Side-chain choices for an antibody Fv against thioredoxin

The starting design is an antibody Fv that sits on thioredoxin mainly through CDR-H2, CDR-H3 and CDR-L3. Nothing here has been measured: the structures and all effects on binding are computed predictions.

Thioredoxin: MALEITDATFEEVVLKSDKPVLVDFWAVWCGPCKMLAPVVSELSADFEGKAVIGKVDVDNNQEFASKYGIRNIPTVLVFKNGEVVGRQVGVAPKKAYEDLINEAL

Starting Fv: VH: QVQLQQSGPRLVRPSQTLSLTCAISGDSTSTGVSIVSWIRQSPSRGLEWLGRTIVYEKTFNYYAVSVKSRITVNPDTSRNQFTLQLNSVTPEDTALYYCAREIQTDGGYLTIDYWGQGTLVTVSS VL: QSALTQPASVSGSPGQSITISCTGTSSDVDIGDGVSWYQQHPDKAPKVLLYDVSKRASGVSSRFSGSKSGNTASLTISGLQAEDQADYHCSSIESDFDRVFGGGTKLTVL

Here is the predicted structure of the unmutated complex.
Amino acid sequence: MALEITDATFEEVVLKSDKPVLVDFWAVWCGPCKMLAPVVSELSADFEGKAVIGKVDVDNNQEFASKYGIRNIPTVLVFKNGEVVGRQVGVAPKKAYEDLINEAL
Amino acid sequence: QVQLQQSGPRLVRPSQTLSLTCAISGDSTSTGVSIVSWIRQSPSRGLEWLGRTIVYEKTFNYYAVSVKSRITVNPDTSRNQFTLQLNSVTPEDTALYYCAREIQTDGGYLTIDYWGQGTLVTVSS
Amino acid sequence: QSALTQPASVSGSPGQSITISCTGTSSDVDIGDGVSWYQQHPDKAPKVLLYDVSKRASGVSSRFSGSKSGNTASLTISGLQAEDQADYHCSSIESDFDRVFGGGTKLTVL
Repeated sequence: MALEITDATFEEVVLKSDKPVLVDFWAVWCGPCKMLAPVVSELSADFEGKAVIGKVDVDNNQEFASKYGIRNIPTVLVFKNGEVVGRQVGVAPKKAYEDLINEAL
Repeated sequence: QVQLQQSGPRLVRPSQTLSLTCAISGDSTSTGVSIVSWIRQSPSRGLEWLGRTIVYEKTFNYYAVSVKSRITVNPDTSRNQFTLQLNSVTPEDTALYYCAREIQTDGGYLTIDYWGQGTLVTVSS
Repeated sequence: QSALTQPASVSGSPGQSITISCTGTSSDVDIGDGVSWYQQHPDKAPKVLLYDVSKRASGVSSRFSGSKSGNTASLTISGLQAEDQADYHCSSIESDFDRVFGGGTKLTVL
């Protein structure tokens, strides 16, 4: 299960993490976001202990979505040491997300 | 084919509420999501986005900062009918008002694919 | 003051190509890749021409093309025709999903 990240928790969970963090920016009305959700859940299990896999609901959490220029969803960002090191816009095969995380390990 | 049919009064007095309705017909989308934005056009301001309603399992409303204190969208329970209310109007609210359907593109952006015919609303005493 | 800057007017002769620009107005207004273009003839509602910078809407002639470089998107109309005389509006989505428009460009075909 992907970790739910909020405006209140983003800094501690994402920016101050000692592991790479994959963040899935999504909304409940977004059909493609729903197609991606099972893949993100698999990544959470696959990378347990190696990377943090989380999600941000952009309708209820706008601060960091705005800061990182999220203008379309789904958008996945990968963070390392508080900086964006990977980005995937739109739905992609699971391997694309795996590659982004692995490059940040 | 998707059509957006607008209705509402052409003349509204200052301090009253402007109320417009937008009916969508011919919608062939398979997503179960209905998205409508309201946009107005005037010589002094050009096209100005006012707000958006997204109807899915529940309703989400978004408003431009410039009108946020005065605007309400009361969607009917139907996915085919949208209402704009703008309170406490002044002559500066005189404009051609459009509703516009938005869809999510393959790139994940919301974009307008159909515009209503426009309703010219004059605010004067 | 529009969040996106367009020239107020552009002109060209039949058969020529013209380009209309659309630029974010400040360092905080990144135009992004959700740029769309709308054609509006007098007394008519706007009609979508392009979306996502360069993708043409259904039924739109290949004479209309779009591009983006840095913070400036461009609409190019090749093989200019009399019926291309209209107003052209660019639009983008900001990070809070608000829609913004340029000030519009009046195209005159000479």

H: and L: mark the heavy and light chains, and unprefixed residues belong to the target. Numbering runs sequentially along each chain.

H:I54, H:Y56, H:F60 and H:L110 gather around W29, while H:Y56 hydrogen-bonds to K34 and H:Y62 to D59. Along the loop from R71 to I73, H:Q104, H:G107, H:G108 and L:D30 make hydrogen bonds, and H:Y109 lies against R71 and N72. L:F97 rests on V58, R71 and I73, and L:S95 on S66 and G69.

1. H:Q104F, H:Y109Q and L:F97S together are predicted to bind far more weakly than the start. They remove the side chain that hydrogen-bonds to the I73 backbone and the aromatic rings against R71. The variant cannot be placed reliably, and any of these losses could be responsible.

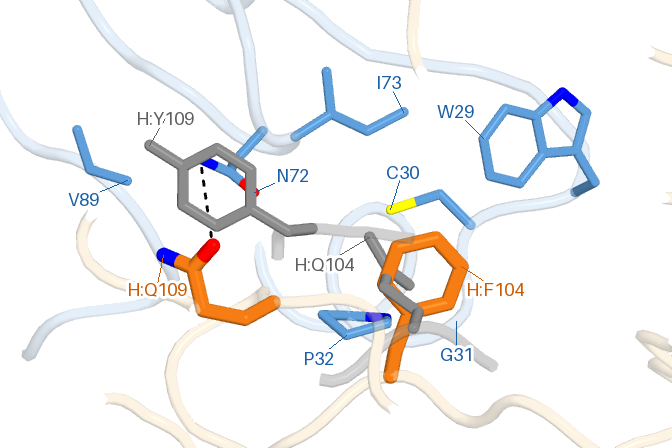
H:Q104F and H:Y109Q near W29, P32, N72 and I73, with old side chains gray, new ones orange and target residues blue. Here and below, any dashes link polar atoms that lie close in one sampled model; the discussion ignores those that don't recur across predictions.

2. L:F97Y alone has a large negative predicted effect, and no dependable pose emerges. Tyrosine adds only a hydroxyl, so the space between V58, R71 and I73 may lack room or a partner for it in this arrangement.

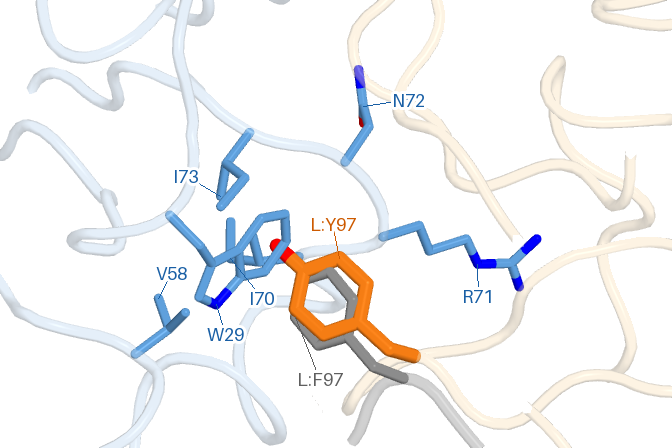
L:F97Y among W29, V58, R71 and I73.

3. H:V33W with L:I93Q is expected to hurt badly. The original residues only graze W29 and R71, respectively. A bulky indole could crowd W29, or glutamine could unsettle CDR-L3, but the modelled complex is too uncertain to say.

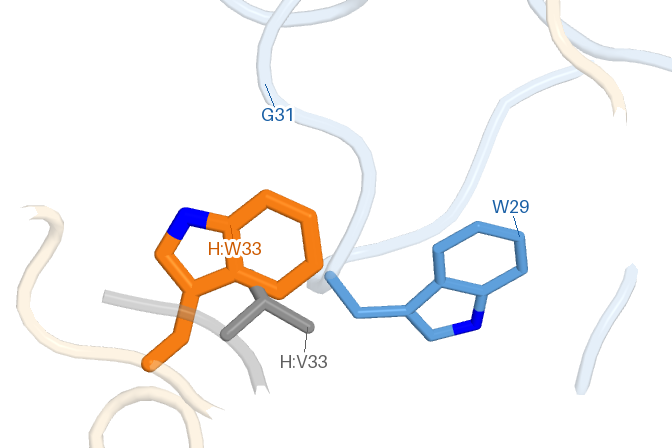
H:V33W beside W29 and G31.

4. L:S95T is predicted to strengthen binding, making this variant the current lead. Threonine keeps the contacts with S66 and G69, hydrogen-bonds to S66 and reaches R71, perhaps because its methyl adds surface and orients the hydroxyl. Elsewhere, H:Y62 settles against D59 and H:Q104 against P32, while H:Y56 loses its bond to K34 and H:F60 leaves D59.

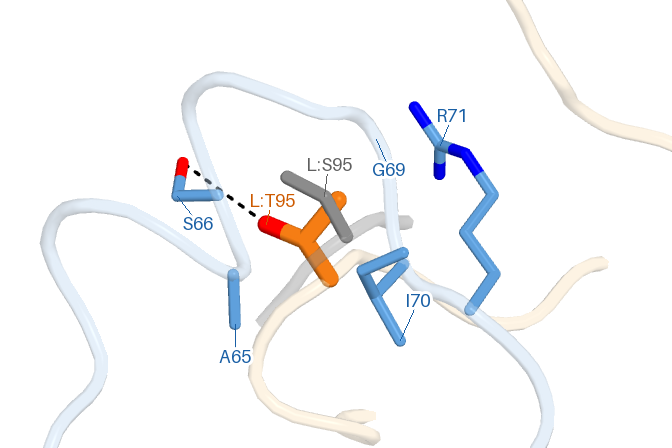
L:S95T with S66, G69 and R71.

5. L:F97Y, now on top of L:S95T, is again predicted to bind much more weakly. The phenylalanine is enclosed by W29, V58, R71 and I73, and the tyrosine version finds no clear placement. That fits a hydroxyl being unwelcome in these surroundings.

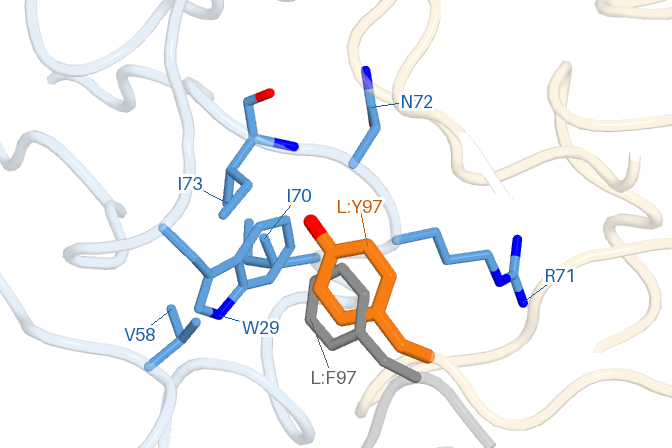
L:F97Y with W29, V58 and the stretch from I70 to I73.

6. For L:I93L, the predicted effect is negative. Either residue hydrogen-bonds to R71 through its own backbone, and L:F97 even gains a contact with N72, so the contacts do not explain the drop.

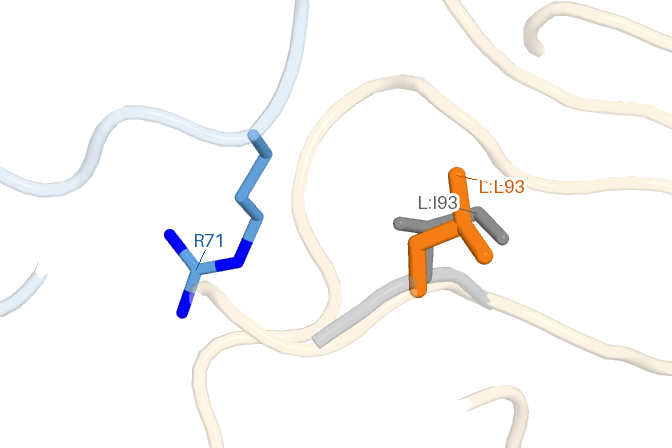
L:I93L next to R71.

7. H:E57W plus H:Q104V is predicted to weaken binding sharply, leaving the pose unresolved. In the current lead, H:E57 forms a salt bridge with K34, and H:Q104 touches P32 and bonds to the I73 backbone. Tryptophan has no charge and valine no amide, so lost polar pairing is a plausible cause.

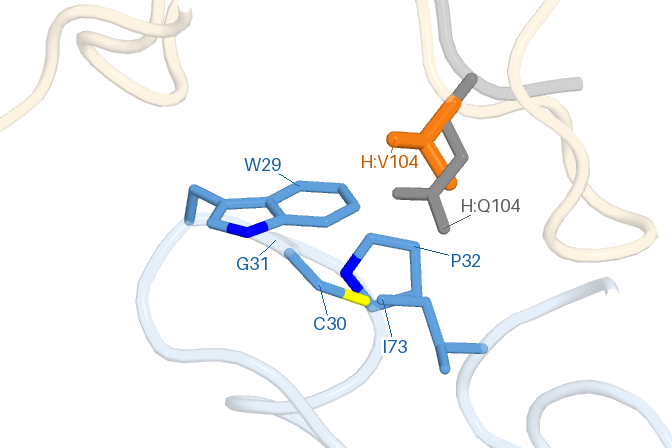
H:Q104V near W29, P32 and I73.

8. The combination of H:Y56F, H:G108A and L:D30S is expected to hurt. H:F56 keeps W29 and K34 and adds V28, and L:S30 adds a side-chain hydrogen bond to R71. However, H:A108 loses glycine's backbone bond with I73 and only brushes N72. H:F60 regains D59, while packing fades between H:Y62 and D59 and between L:T95 and S66. The lost backbone bond is a reasonable suspect, though it is not tested alone.

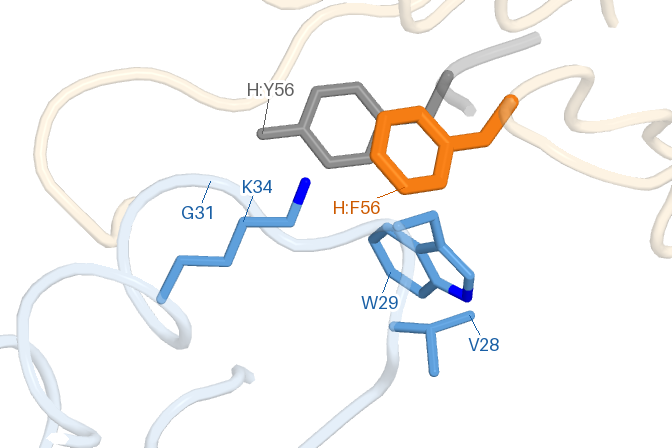
H:Y56F alongside V28, W29 and K34.

9. With L:I93E, the Fv is predicted to bind far more weakly. An acid near R71 might look attractive, but the existing hydrogen bond uses the binder's backbone. The charge may be poorly accommodated within the loop, although there is no trustworthy pose to check.

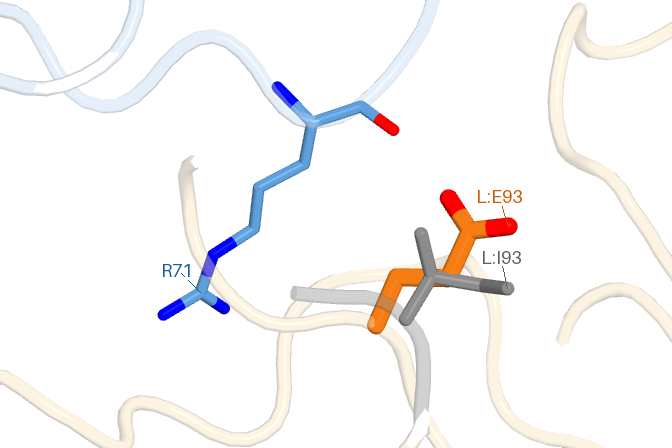
L:I93E next to R71.

10. H:Y56I, H:F60P and L:D96I are together predicted to bind more tightly, and all enter the current lead. Whereas L:D96 has no lasting contact, L:I96 lies against W29 and R71 and pairs backbone to backbone with I70. H:I56 keeps W29 and trades K34 for V28, and H:P60 meets D59 instead of V28 and W29. H:V33 closes on W29, and H:Y62 and L:F97 reach Q62, while H:Q104 leaves P32 and L:T95 stops packing against S66 and G69. The fit appears to shift as a whole, so no single mutation gets the credit.

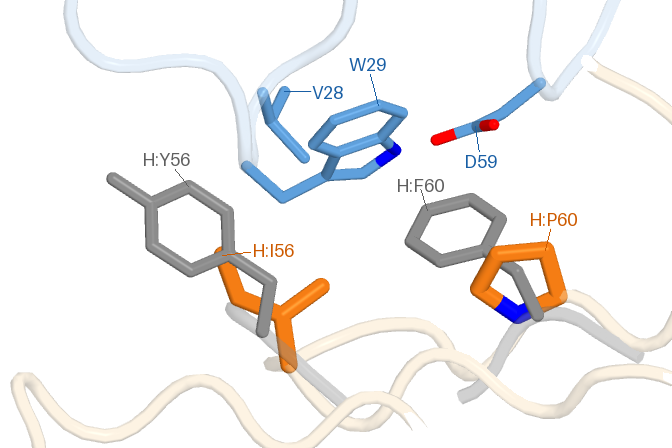
H:Y56I and H:F60P near V28, W29 and D59, with the old binder overlaid on the new pose.

11. H:Y109H with L:E94D has a strongly negative predicted effect. Histidine offers less surface than the tyrosine covering R71 and N72, and aspartate shortens a residue that only skims G69 and R71. Without a reliable structure, the cause stays open.

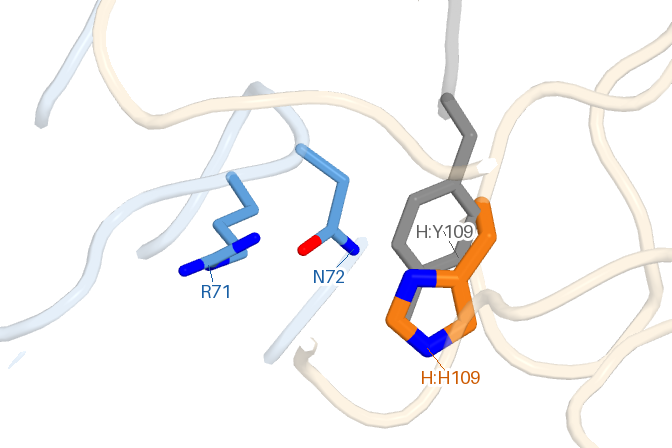
H:Y109H beside R71 and N72.

12. L:G32W and L:I96Y are expected to hurt considerably. Glycine sits at the edge of R71, and tryptophan finds no stable contact in its place. L:Y96 turns toward Q62 and the V58 backbone, giving up W29, R71 and the bond with I70. Although L:F97 picks up R71, L:D30 and L:I31 lose their backbone bonds to it, and H:Y62 leaves Q62. The added bulk seems to disrupt the light chain's hold around R71.

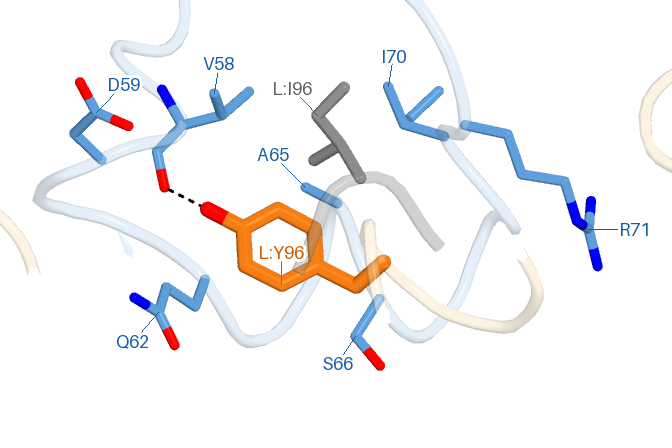
L:I96Y among V58, Q62, I70 and R71.

13. H:I54K leaves predicted binding about unchanged and is not carried forward. Lysine keeps the W29 contact and forms a salt bridge with D59, while H:I35 gains W29 and H:Q104 gains W29 and C30. In exchange, H:I56 loses W29, and the L:I31 and L:I93 backbones release R71. These losses, plus the cost of desolvating a charge, may cancel the gains.

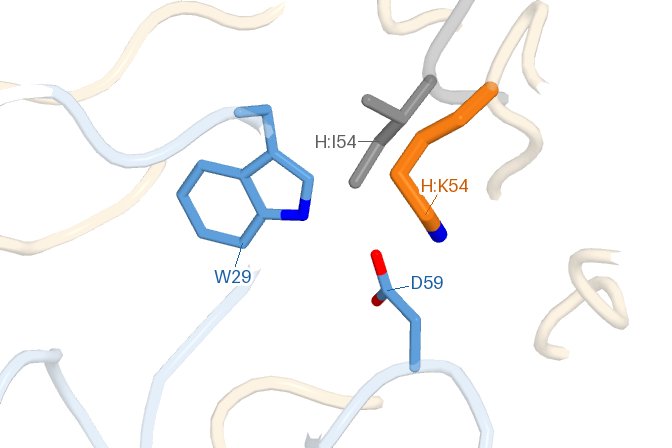
H:I54K with W29 and D59.

14. H:L110Y, L:D30M and L:I93Q are predicted to weaken binding greatly, with no credible placement on the target. They put a larger residue against W29 and alter residues whose backbones hold R71. L:I93Q also appears in variant 3, but never alone, so its share is unknown.

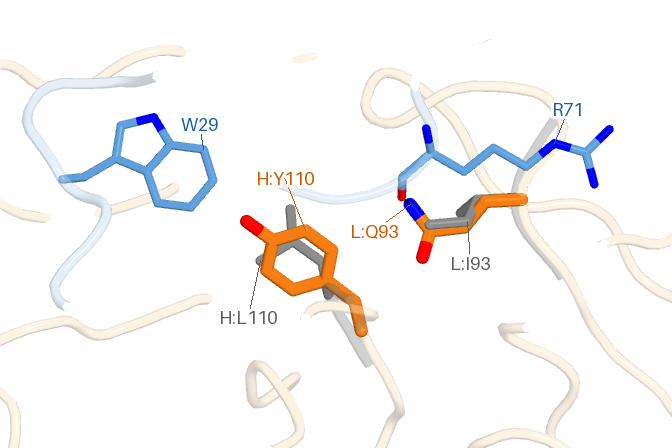
L:I93Q and H:L110Y with R71 and W29.

15. For H:I56Y with L:F97Y, the predicted effect is positive, and both join the current lead. The restored H:Y56 keeps V28 and W29 and hydrogen-bonds to K34. Unlike in variants 2 and 5, the ring at L:97 already lies against V58, Q62 and A65, and from there the new hydroxyl reaches the V58 backbone. That changed setting probably explains why tyrosine is now accommodated, though either mutation could supply the gain.

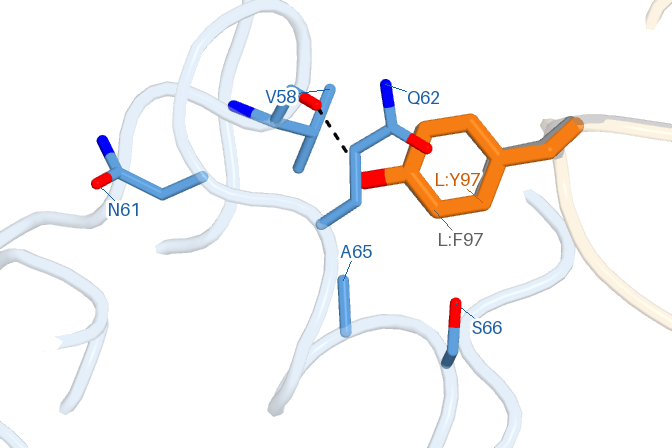
L:F97Y beside V58, Q62, A65 and S66.

16. L:I93L on this background is predicted to bind more tightly and becomes the current lead. Isoleucine's packing against R71 gives way to a hydrogen bond from the leucine backbone, while L:I31 loses its own backbone bond to R71. The exchange does not clearly explain the gain. Given variant 6, the preference likely depends on the surrounding residues.

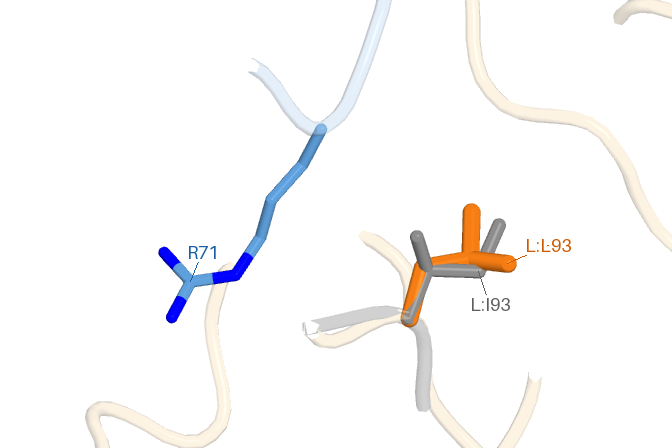
L:I93L and the nearby R71.

17. H:Y109L is predicted to make little difference, so tyrosine stays. Leucine covers R71 and N72 as well, suggesting that nonpolar surface matters here more than an aromatic ring or a hydroxyl.

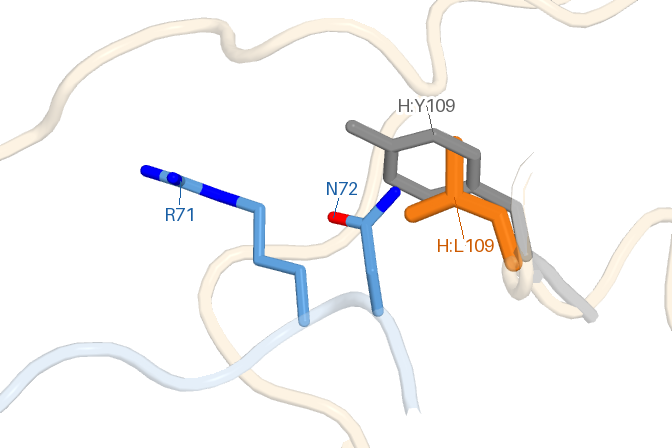
H:Y109L against R71 and N72.

The best design overall is variant 16, which carries H:F60P, L:I93L, L:S95T, L:D96I and L:F97Y. It is predicted to bind far more tightly than the start, and its interface is modelled with confidence.

Final Fv: VH: QVQLQQSGPRLVRPSQTLSLTCAISGDSTSTGVSIVSWIRQSPSRGLEWLGRTIVYEKTPNYYAVSVKSRITVNPDTSRNQFTLQLNSVTPEDTALYYCAREIQTDGGYLTIDYWGQGTLVTVSS VL: QSALTQPASVSGSPGQSITISCTGTSSDVDIGDGVSWYQQHPDKAPKVLLYDVSKRASGVSSRFSGSKSGNTASLTISGLQAEDQADYHCSSLETIYDRVFGGGTKLTVL

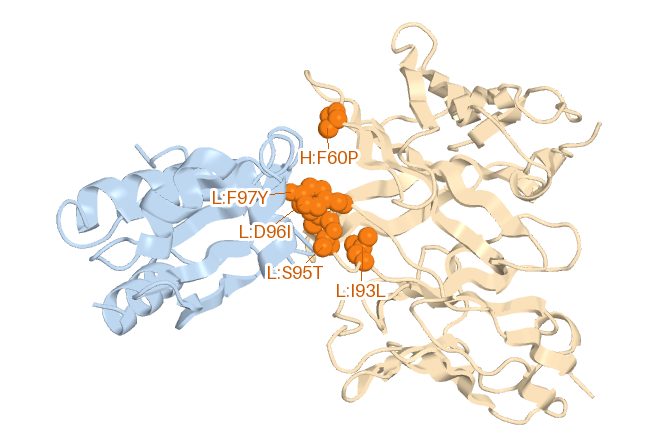
The final complex, with thioredoxin pale blue, the Fv pale orange and side chains that differ from the start as orange spheres.

So what does thioredoxin want from a binder? The predictions favor a largely nonpolar collar around W29, built from H:V33, H:I54, H:Y56 and H:L110. At its rim, the hydroxyls of H:Y56 and H:Y62 pair with K34 and D59, and the compact H:P60 rests against D59. An added salt bridge from H:54 brings no net predicted benefit.

Along I70 to I73, they favor hydrogen bonds involving backbone atoms: the H:Q104 amide to I73, H:G107 to N72, L:I96 to I70, and L:D30 and L:L93 to R71. R71 also takes a salt bridge from L:D30 and nonpolar cover from L:I96 and from tyrosine or leucine at H:109. Threonine is favored over serine at L:95 in the early pose, though it is not a main contact in the final one.

The predictions argue against an acid at L:93. They also disfavor variants that add bulk at H:33, H:110, L:32 or L:96, or replace H:Q104 or H:G108, although that evidence comes only from combined mutations. Tyrosine at L:97 appears suitable only where its hydroxyl can reach the V58 backbone, and leucine at L:93 is expected to help only in the later background, so a rejected mutation deserves another look once its neighbors change.